The target was a PAAR domain-containing protein from Pseudomonadota, and the chain modelled may be only one domain of it. Proteins of this family are known for capping the spike of bacterial type VI secretion systems.

Target sequence: MSYGIAVVGLDAAGGSQLGGGQGWFSVDGQPAVLIGDAVAGHGLPPHSPSPSMVQGSSWLTLDGEPVCRAGHAASCGHGSSGRPWFTLPD

The binder was a 65-residue minibinder with a strand near its start, followed by two helices.

Starting binder sequence: GRLPLKKGEPFFLNIFRKKGNVAFVNGVRVSPPEALDYMLEYQPDKLSDRAKKVIEEQKKKLAAQ

Here is the predicted structure of the unmutated complex.
């Protein structure tokens, strides 16, 4: 099973991925999402006002934070989508 | 480069742009563009042509800095 890298705006974990952890590494024109990046508020707490990504890949960090991919969780419990053509090993 | 290029070998990439423009492959210091070369070589069967093109473009941007 391979998992696609999560990117700002094009991916969501219940709410849109907002990014902010780094802006130099981009896929499909959008920055890759890192642990700690905000997710748009979506519904009742804890899905609002601003959940954040809390799971990430153990093999890749950008500026000290792990990159997120499809299935990685936000603090609200939603799993992220990802770019299925840019797969990560875990 | 001195990167281990063995197919299927576990690897860890740590790339920093905000803190010193440096990278590490399995804890060994390399340049950020070299770390992306390692990504391309270590996962050739998992990456689509589109993904490889994205990584190559990122590598060029990093090398230009």
């Amino acid at each position: 099973m391979s998992y696609g890298i999560a990117v700002v705006g094009l991916d969501a974990a219940g709410g849109s991925q907002l990014g902010g952890g780094q802006g130099w590494f981009s896929v499909d024109g959008q920055p890759a999402v890192l642990i700690g990046d905000a997710v748009a508020g979506h519904g009742l707490p804890p899905h609002s006002p601003s959940p954040s990504m809390v799971q990430g890949s153990s093999w890749l960090t950008l500026d000290g934070e792990p990159v997120c991919r499809a299935g990685h969780a936000a603090s609200c419990g939603h799993g992220s989508s990802g770019r299925p053509w840019f797969t990560l090993p875990d | 480069g001195r990167l281990p290029l063995k197919k299927g070998e576990p690897f860890f990439l740590n790339i920093f742009r905000k803190k010193g423009n440096v990278a590490f492959v399995n804890g060994v210091r390399v340049s950020p563009p070299e770390a992306l070369d390692y990504m391309l070589e270590y996962q050739p069967d998992k990456l689509s042509d589109r993904a490889k093109k994205v990584i190559e473009e990122q590598k060029k941007k990093l090398a230009a800095q």

The site on the target combined a short strand, L60 to L62, with several loops. It was rich in aromatic residues: W24, F25, W59, W85 and F86 were all exposed to the binder. Two acidic residues, D28 and D63, sat among them, and the chain end from T87 to P89 ran along one side.

The starting binder laid its own strand alongside the target's, with binder L13 and I15 pairing backbone to backbone with target W59, T61 and D63. Helix 2 of the binder covered W85 and F86, and its R50 formed a salt bridge with target D28. Helix 1 contributed M39, near target W59 and L60. The structures and the outcomes below were all computed, not measured, so experiments might disagree.

The first mutant carried K46→Y, in the binder loop between the two helices. It was expected to be a stronger binder than the starting design. K46 had offered the target only a hydrogen bond from its backbone to T87. Y46 kept that bond and also laid its side chain against T87, L88 and P89, while the neighboring Q43 gave up its contact with P89. The likely reason is that an aromatic ring gives this largely nonpolar chain end more to rest on than a lysine does. Y46 was carried forward into the parent sequence.

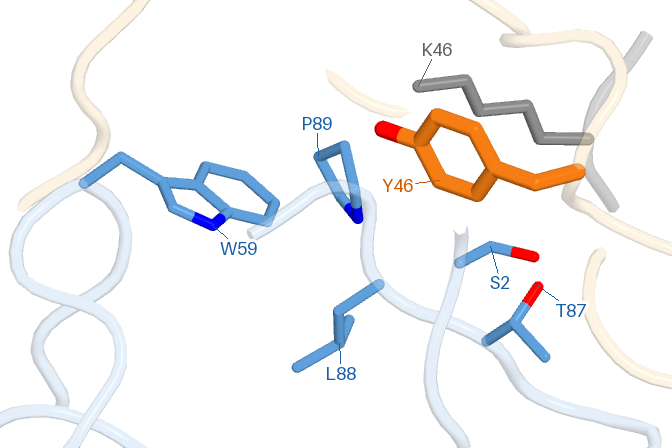
Close-up of K46→Y, with the old side chain in gray, the new one in orange and target residues S2, W59, T87, L88 and P89 in blue. The close-ups each come from a single predicted structure, whose polar contacts are dashed; a bond that most other predictions lack is treated as absent in the text.

Next came R50→Q, on the face of helix 2 that looks toward target D28 and W85. This mutant was expected to be a weaker binder than the parent sequence. R50 had paired its positive charge with D28 while lying over W85; Q50 still covered W85 but no longer engaged D28. Y46 also lost its contacts with T87 and L88, and V54 its contact with V27. The loss of a direct partner for D28 probably contributed. R50 stayed.

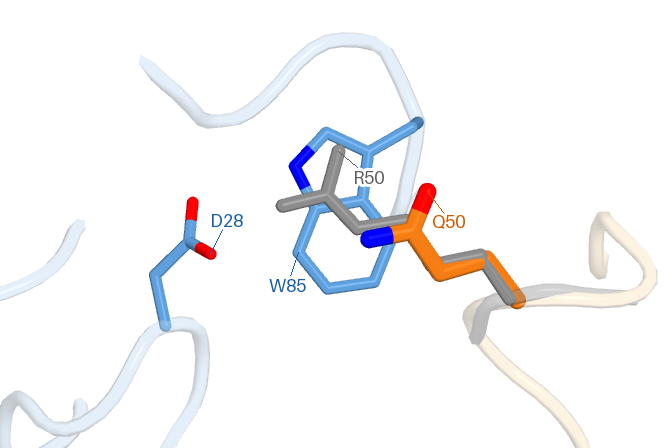
Close-up of R50→Q beside target residues D28 and W85.

The swap F16→D was made at the end of the binder's strand, beside target D63 and G64. It was predicted to bind about as well as the parent sequence. F16 had rested against both residues, whereas D16 touched only D63 and placed a second negative charge close to it. Like charges would normally be a cost, and the contacts do not show what offset it. With no gain, F16 was kept.

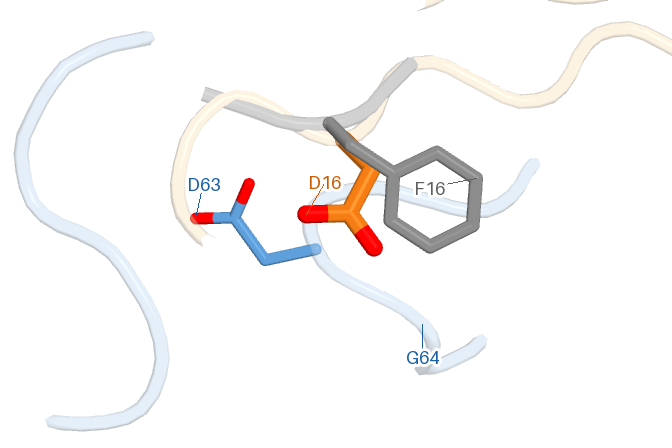
Close-up of F16→D beside target residues D63 and G64.

K18→G removed a whole side chain from the loop that follows the strand. Predicted binding was essentially unchanged. K18 had made a backbone hydrogen bond to D63 and rested its side chain against the same residue. G18 kept the backbone bond, and the neighboring K19 turned its own side chain to D63, bonding to that residue's backbone. The side chain at 18 therefore seems to matter less than the backbone bond beneath it. The parent sequence kept K18.

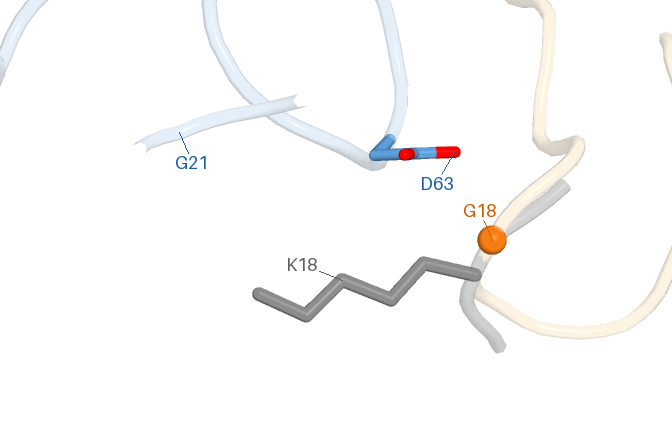
Close-up of K18→G beside target residues G21 and D63.

M39→W changed a helix 1 residue that faced target W59 and L60. The mutant was expected to be a much stronger binder than the parent sequence. M39 had made only slight contact with those two residues. W39 reached across F25, W59, L60, F86 and L88, joining parts of the site that the methionine had left uncovered. Two smaller contacts disappeared, A51 with W85 and V54 with V27. A large aromatic side chain probably suits this spot because its surroundings are themselves aromatic and nonpolar. W39 joined Y46 in the parent sequence.

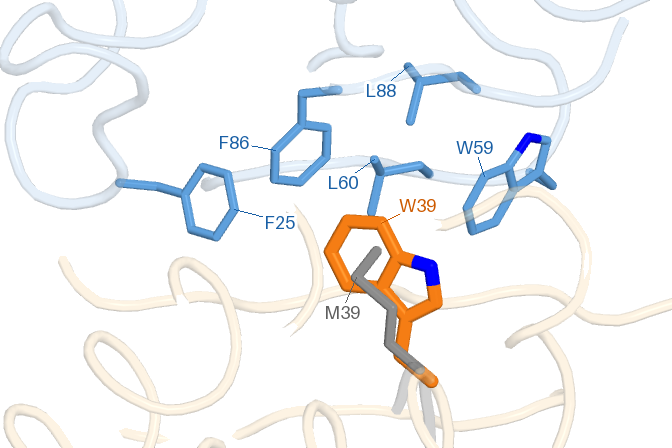
Close-up of M39→W beside target residues F25, W59, L60, F86 and L88.

L13→I was a swap in the middle of the binder's strand, where the side chain lies over target W59 and L60. Its predicted binding matched that of the parent sequence. I13 kept everything L13 had done: the backbone pairing with W59 and T61, and the side-chain contact with W59 and L60. The two residues are nonpolar and equal in size, which fits the lack of change. L13 was retained.

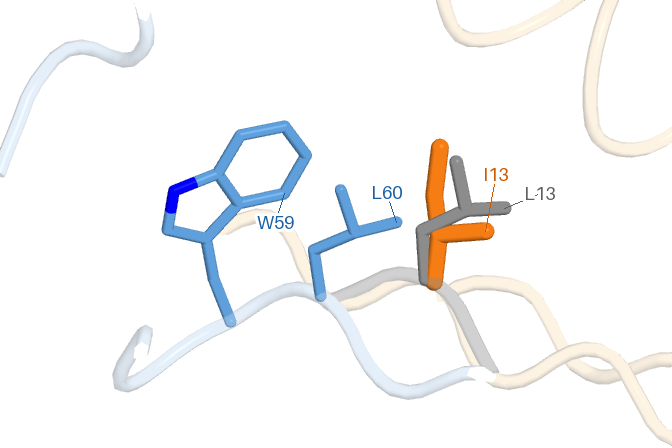
Close-up of L13→I beside target residues W59 and L60.

I55→T fell on helix 2, where the side chain points at target F86. This mutant was expected to be a far weaker binder. I55 had rested firmly against F86, while T55 made only marginal contact with it. Elsewhere, Q58 lost both its hydrogen bond to the backbone of W24 and its contact with that ring, although A51 regained W85. Threonine is smaller and more polar than isoleucine, so it probably serves F86 less well. I55 stayed in place.

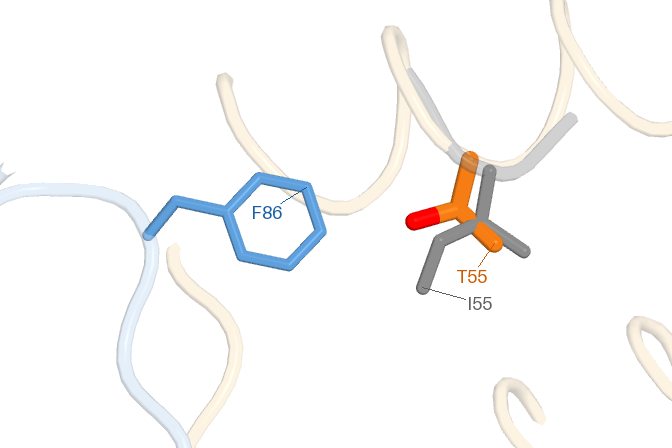
Close-up of I55→T beside target residue F86.

L13→H returned to the middle of the strand with a polar ring. The mutant was expected to be a far weaker binder than the parent sequence. L13 had combined backbone pairing with a nonpolar side chain over W59 and L60. With H13, the model could not settle on a trustworthy placement of the binder, so no new contacts can be read from it. A polar side chain is probably a poor match for this nonpolar spot. The leucine was kept.

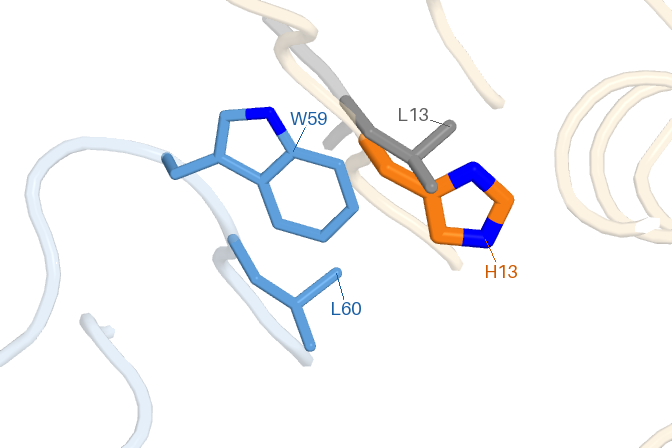
Close-up of L13→H beside target residues W59 and L60.

K18→V put a nonpolar, branched side chain into the loop after the strand. Predicted binding was again about level with the parent sequence. By this stage K18 was bonding through its side chain to the backbone of G21 and touching Q22 and D63, as well as making its own backbone bond to D63. V18 gave up G21 and Q22 but kept both the backbone bond and the contact with D63. As with glycine, the surviving backbone bond may be what counts here. K18 remained.

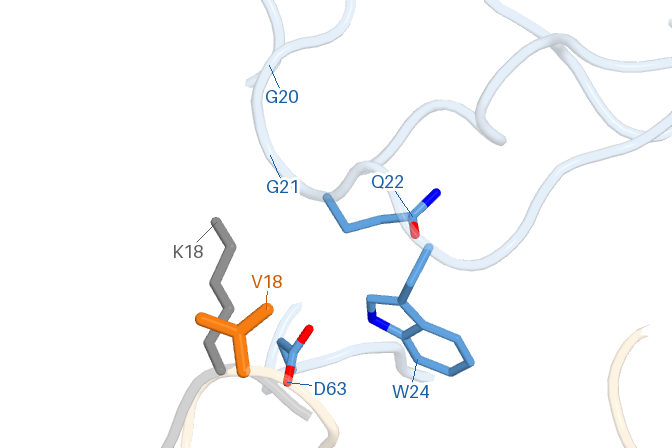
Close-up of K18→V beside target residues G20, G21, Q22, W24 and D63.

L13→F tested a bulkier nonpolar residue on the strand. It was expected to be a weaker binder, though the predicted loss was smaller than with histidine. F13 preserved the backbone pairing with W59 and T61 and still lay against W59, but it no longer touched L60, and the nearby F11 lost its hold on W59. The extra size of the ring is a plausible cause, since the smaller isoleucine had been accepted. L13 stayed in the parent sequence.

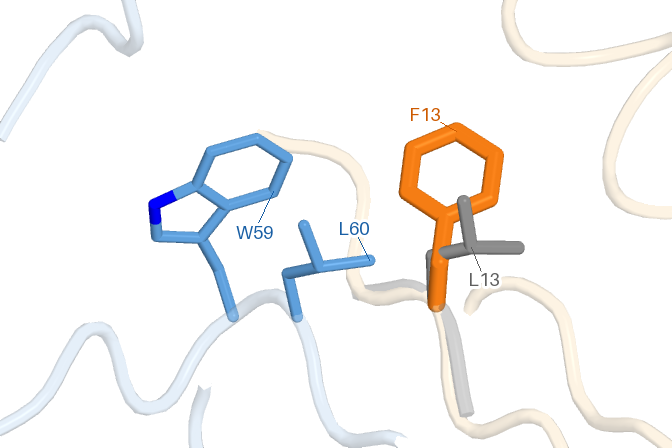
Close-up of L13→F beside target residues W59 and L60.

S48→V changed the loop just ahead of helix 2. The mutant was expected to be a far weaker binder than the parent sequence. S48 had used its side chain to hydrogen bond to the backbone of W85; V48 made no lasting contact with the target. The whole binder also shifted: P10 moved onto W59 and P89 and F12 onto S58, while F11 and L13 came away from W59 and F16 from G64. A nonpolar side chain may simply be unsuited to this polar position. S48 was kept.

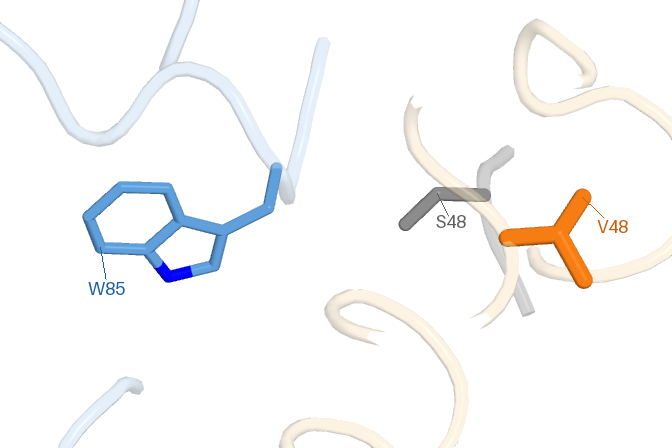
Close-up of S48→V beside target residue W85.

L13→D placed a negative charge in the middle of the strand. This mutant, too, was expected to be a far weaker binder. L13 had covered W59 and L60 with nonpolar surface, and with D13 the model again gave no placement that could be relied on. A charged side chain is probably even less at home than a polar one against a tryptophan and a leucine. The parent sequence kept L13.

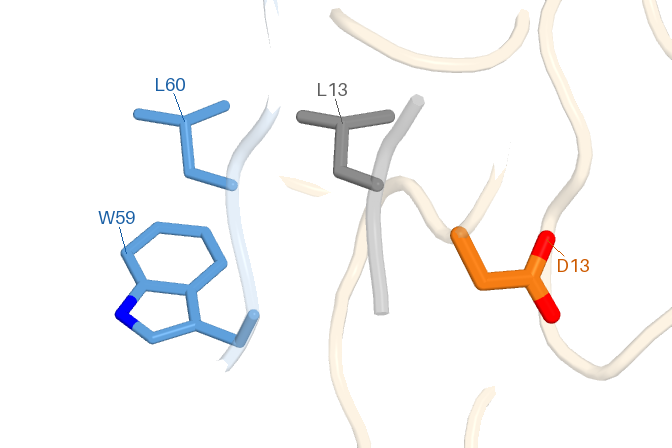
Close-up of L13→D beside target residues W59 and L60, with the variant laid onto the earlier design's pose.

R50→Y revisited the helix 2 position opposite D28. Predicted binding was about the same as the parent sequence's. R50 had joined D28 through a salt bridge and lain over W85. Y50 replaced the salt bridge with hydrogen bonds to D28, including one to its backbone, and still covered W85, although V54 lost touch with that ring. Unlike glutamine, tyrosine kept a direct polar link to D28, which may explain why it was tolerated. R50 was retained.

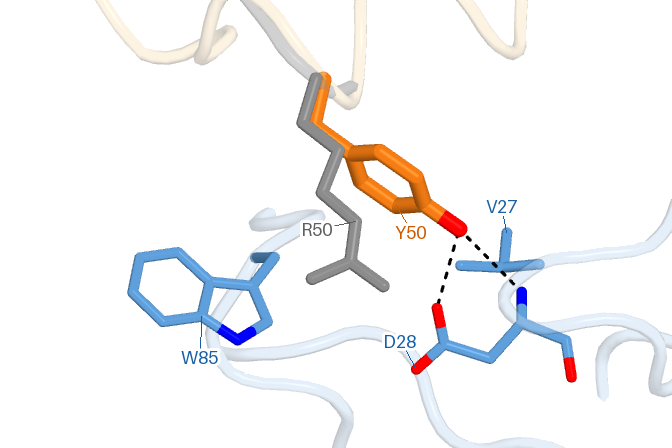
Close-up of R50→Y beside target residues V27, D28 and W85.

S48→D kept a polar side chain in the loop before helix 2 but added a charge. The mutant was predicted to bind about as well as the parent sequence. The hydrogen bond from S48 to the backbone of W85 was lost, and D48 made only faint contact with that residue. Losing this bond therefore cannot by itself account for the poor showing of valine; the polarity that serine and aspartate share may matter more. S48 stayed.

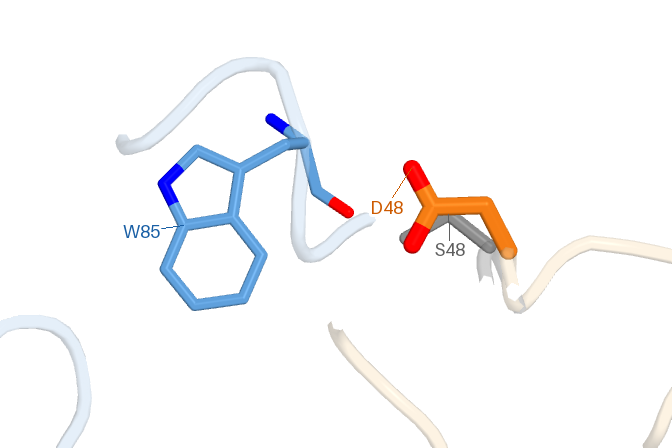
Close-up of S48→D beside target residue W85.

F16→L exchanged one nonpolar side chain for another at the end of the strand. It was expected to be a far weaker binder than the parent sequence. F16 had rested against D63 and G64, whereas the model found no dependable placement for the binder with L16. The contacts do not explain this, particularly as aspartate had been tolerated at the same position. F16 was kept.

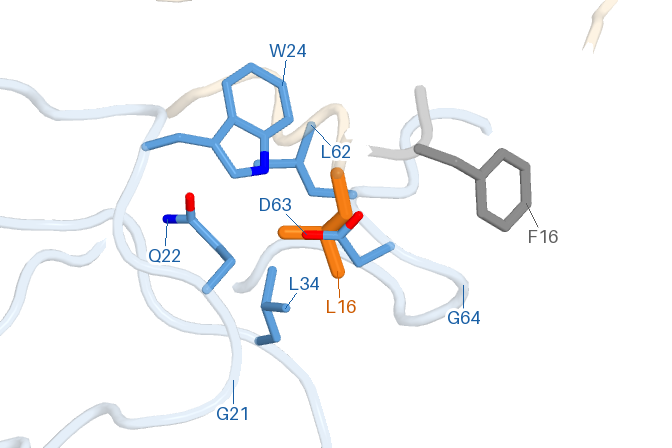
Close-up of F16→L beside target residues G21, Q22, W24, L34, L62, D63 and G64, with the variant laid onto the earlier design's pose.

Q58→E added a negative charge well along helix 2, near target W24 and F25. Predicted binding was about equal to the parent sequence's. Q58 had bonded to the backbone of W24 and rested against both rings; E58 kept only F25, while V54 regained V27. The link to W24 thus appears dispensable, so its loss alongside I55→T was probably not the main problem there. Q58 remained.

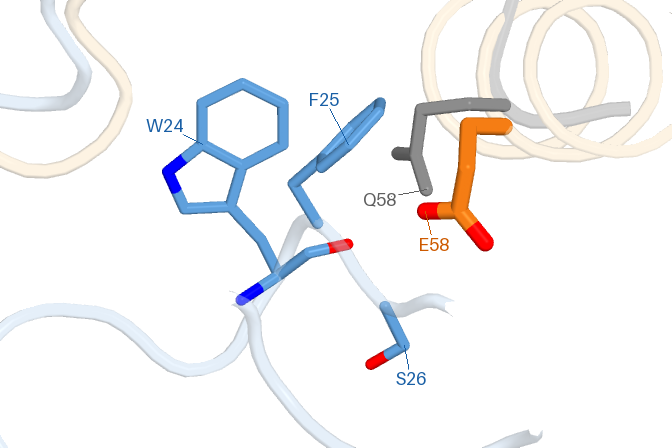
Close-up of Q58→E beside target residues W24, F25 and S26.

The best design overall was therefore the starting binder with K46→Y + M39→W, and it was expected to be a much stronger binder than the start.

Final binder sequence: GRLPLKKGEPFFLNIFRKKGNVAFVNGVRVSPPEALDYWLEYQPDYLSDRAKKVIEEQKKKLAAQ

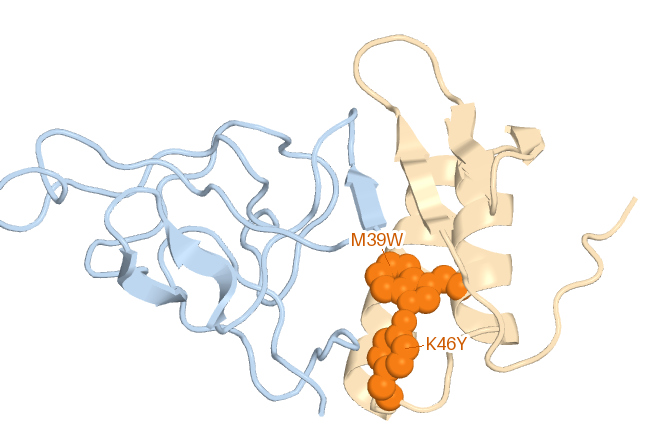
The whole final complex, with the target in pale blue, the binder in pale orange and the side chains that differ from the start shown as orange spheres.

For this target, the predictions favor a binder that covers the aromatic patch with well-fitted nonpolar side chains and meets the acidic residues with polar ones. The largest gain came from a broad aromatic residue at binder position 39, where tryptophan spanned F25, W59, L60, F86 and L88. Position 46 also favored an aromatic residue, with tyrosine lying along T87 to P89.

Position 13 called for a medium-sized aliphatic side chain over W59 and L60. Leucine and isoleucine served equally, phenylalanine looked too large, and histidine and aspartate are best avoided. Position 55 favored isoleucine against F86, with threonine a poor replacement. At position 50, a side chain that both covers W85 and keeps a polar link to D28 was favored: arginine and tyrosine managed this, and glutamine did not.

Position 48 accepted serine or aspartate but not valine, so a polar residue is the safer choice. Position 18 was permissive as long as its backbone bond to D63 survived, and position 58 took glutamine or glutamate alike. Position 16 remains a puzzle: phenylalanine and aspartate were predicted to be equivalent and leucine much worse, so phenylalanine is best left alone until something explains the difference.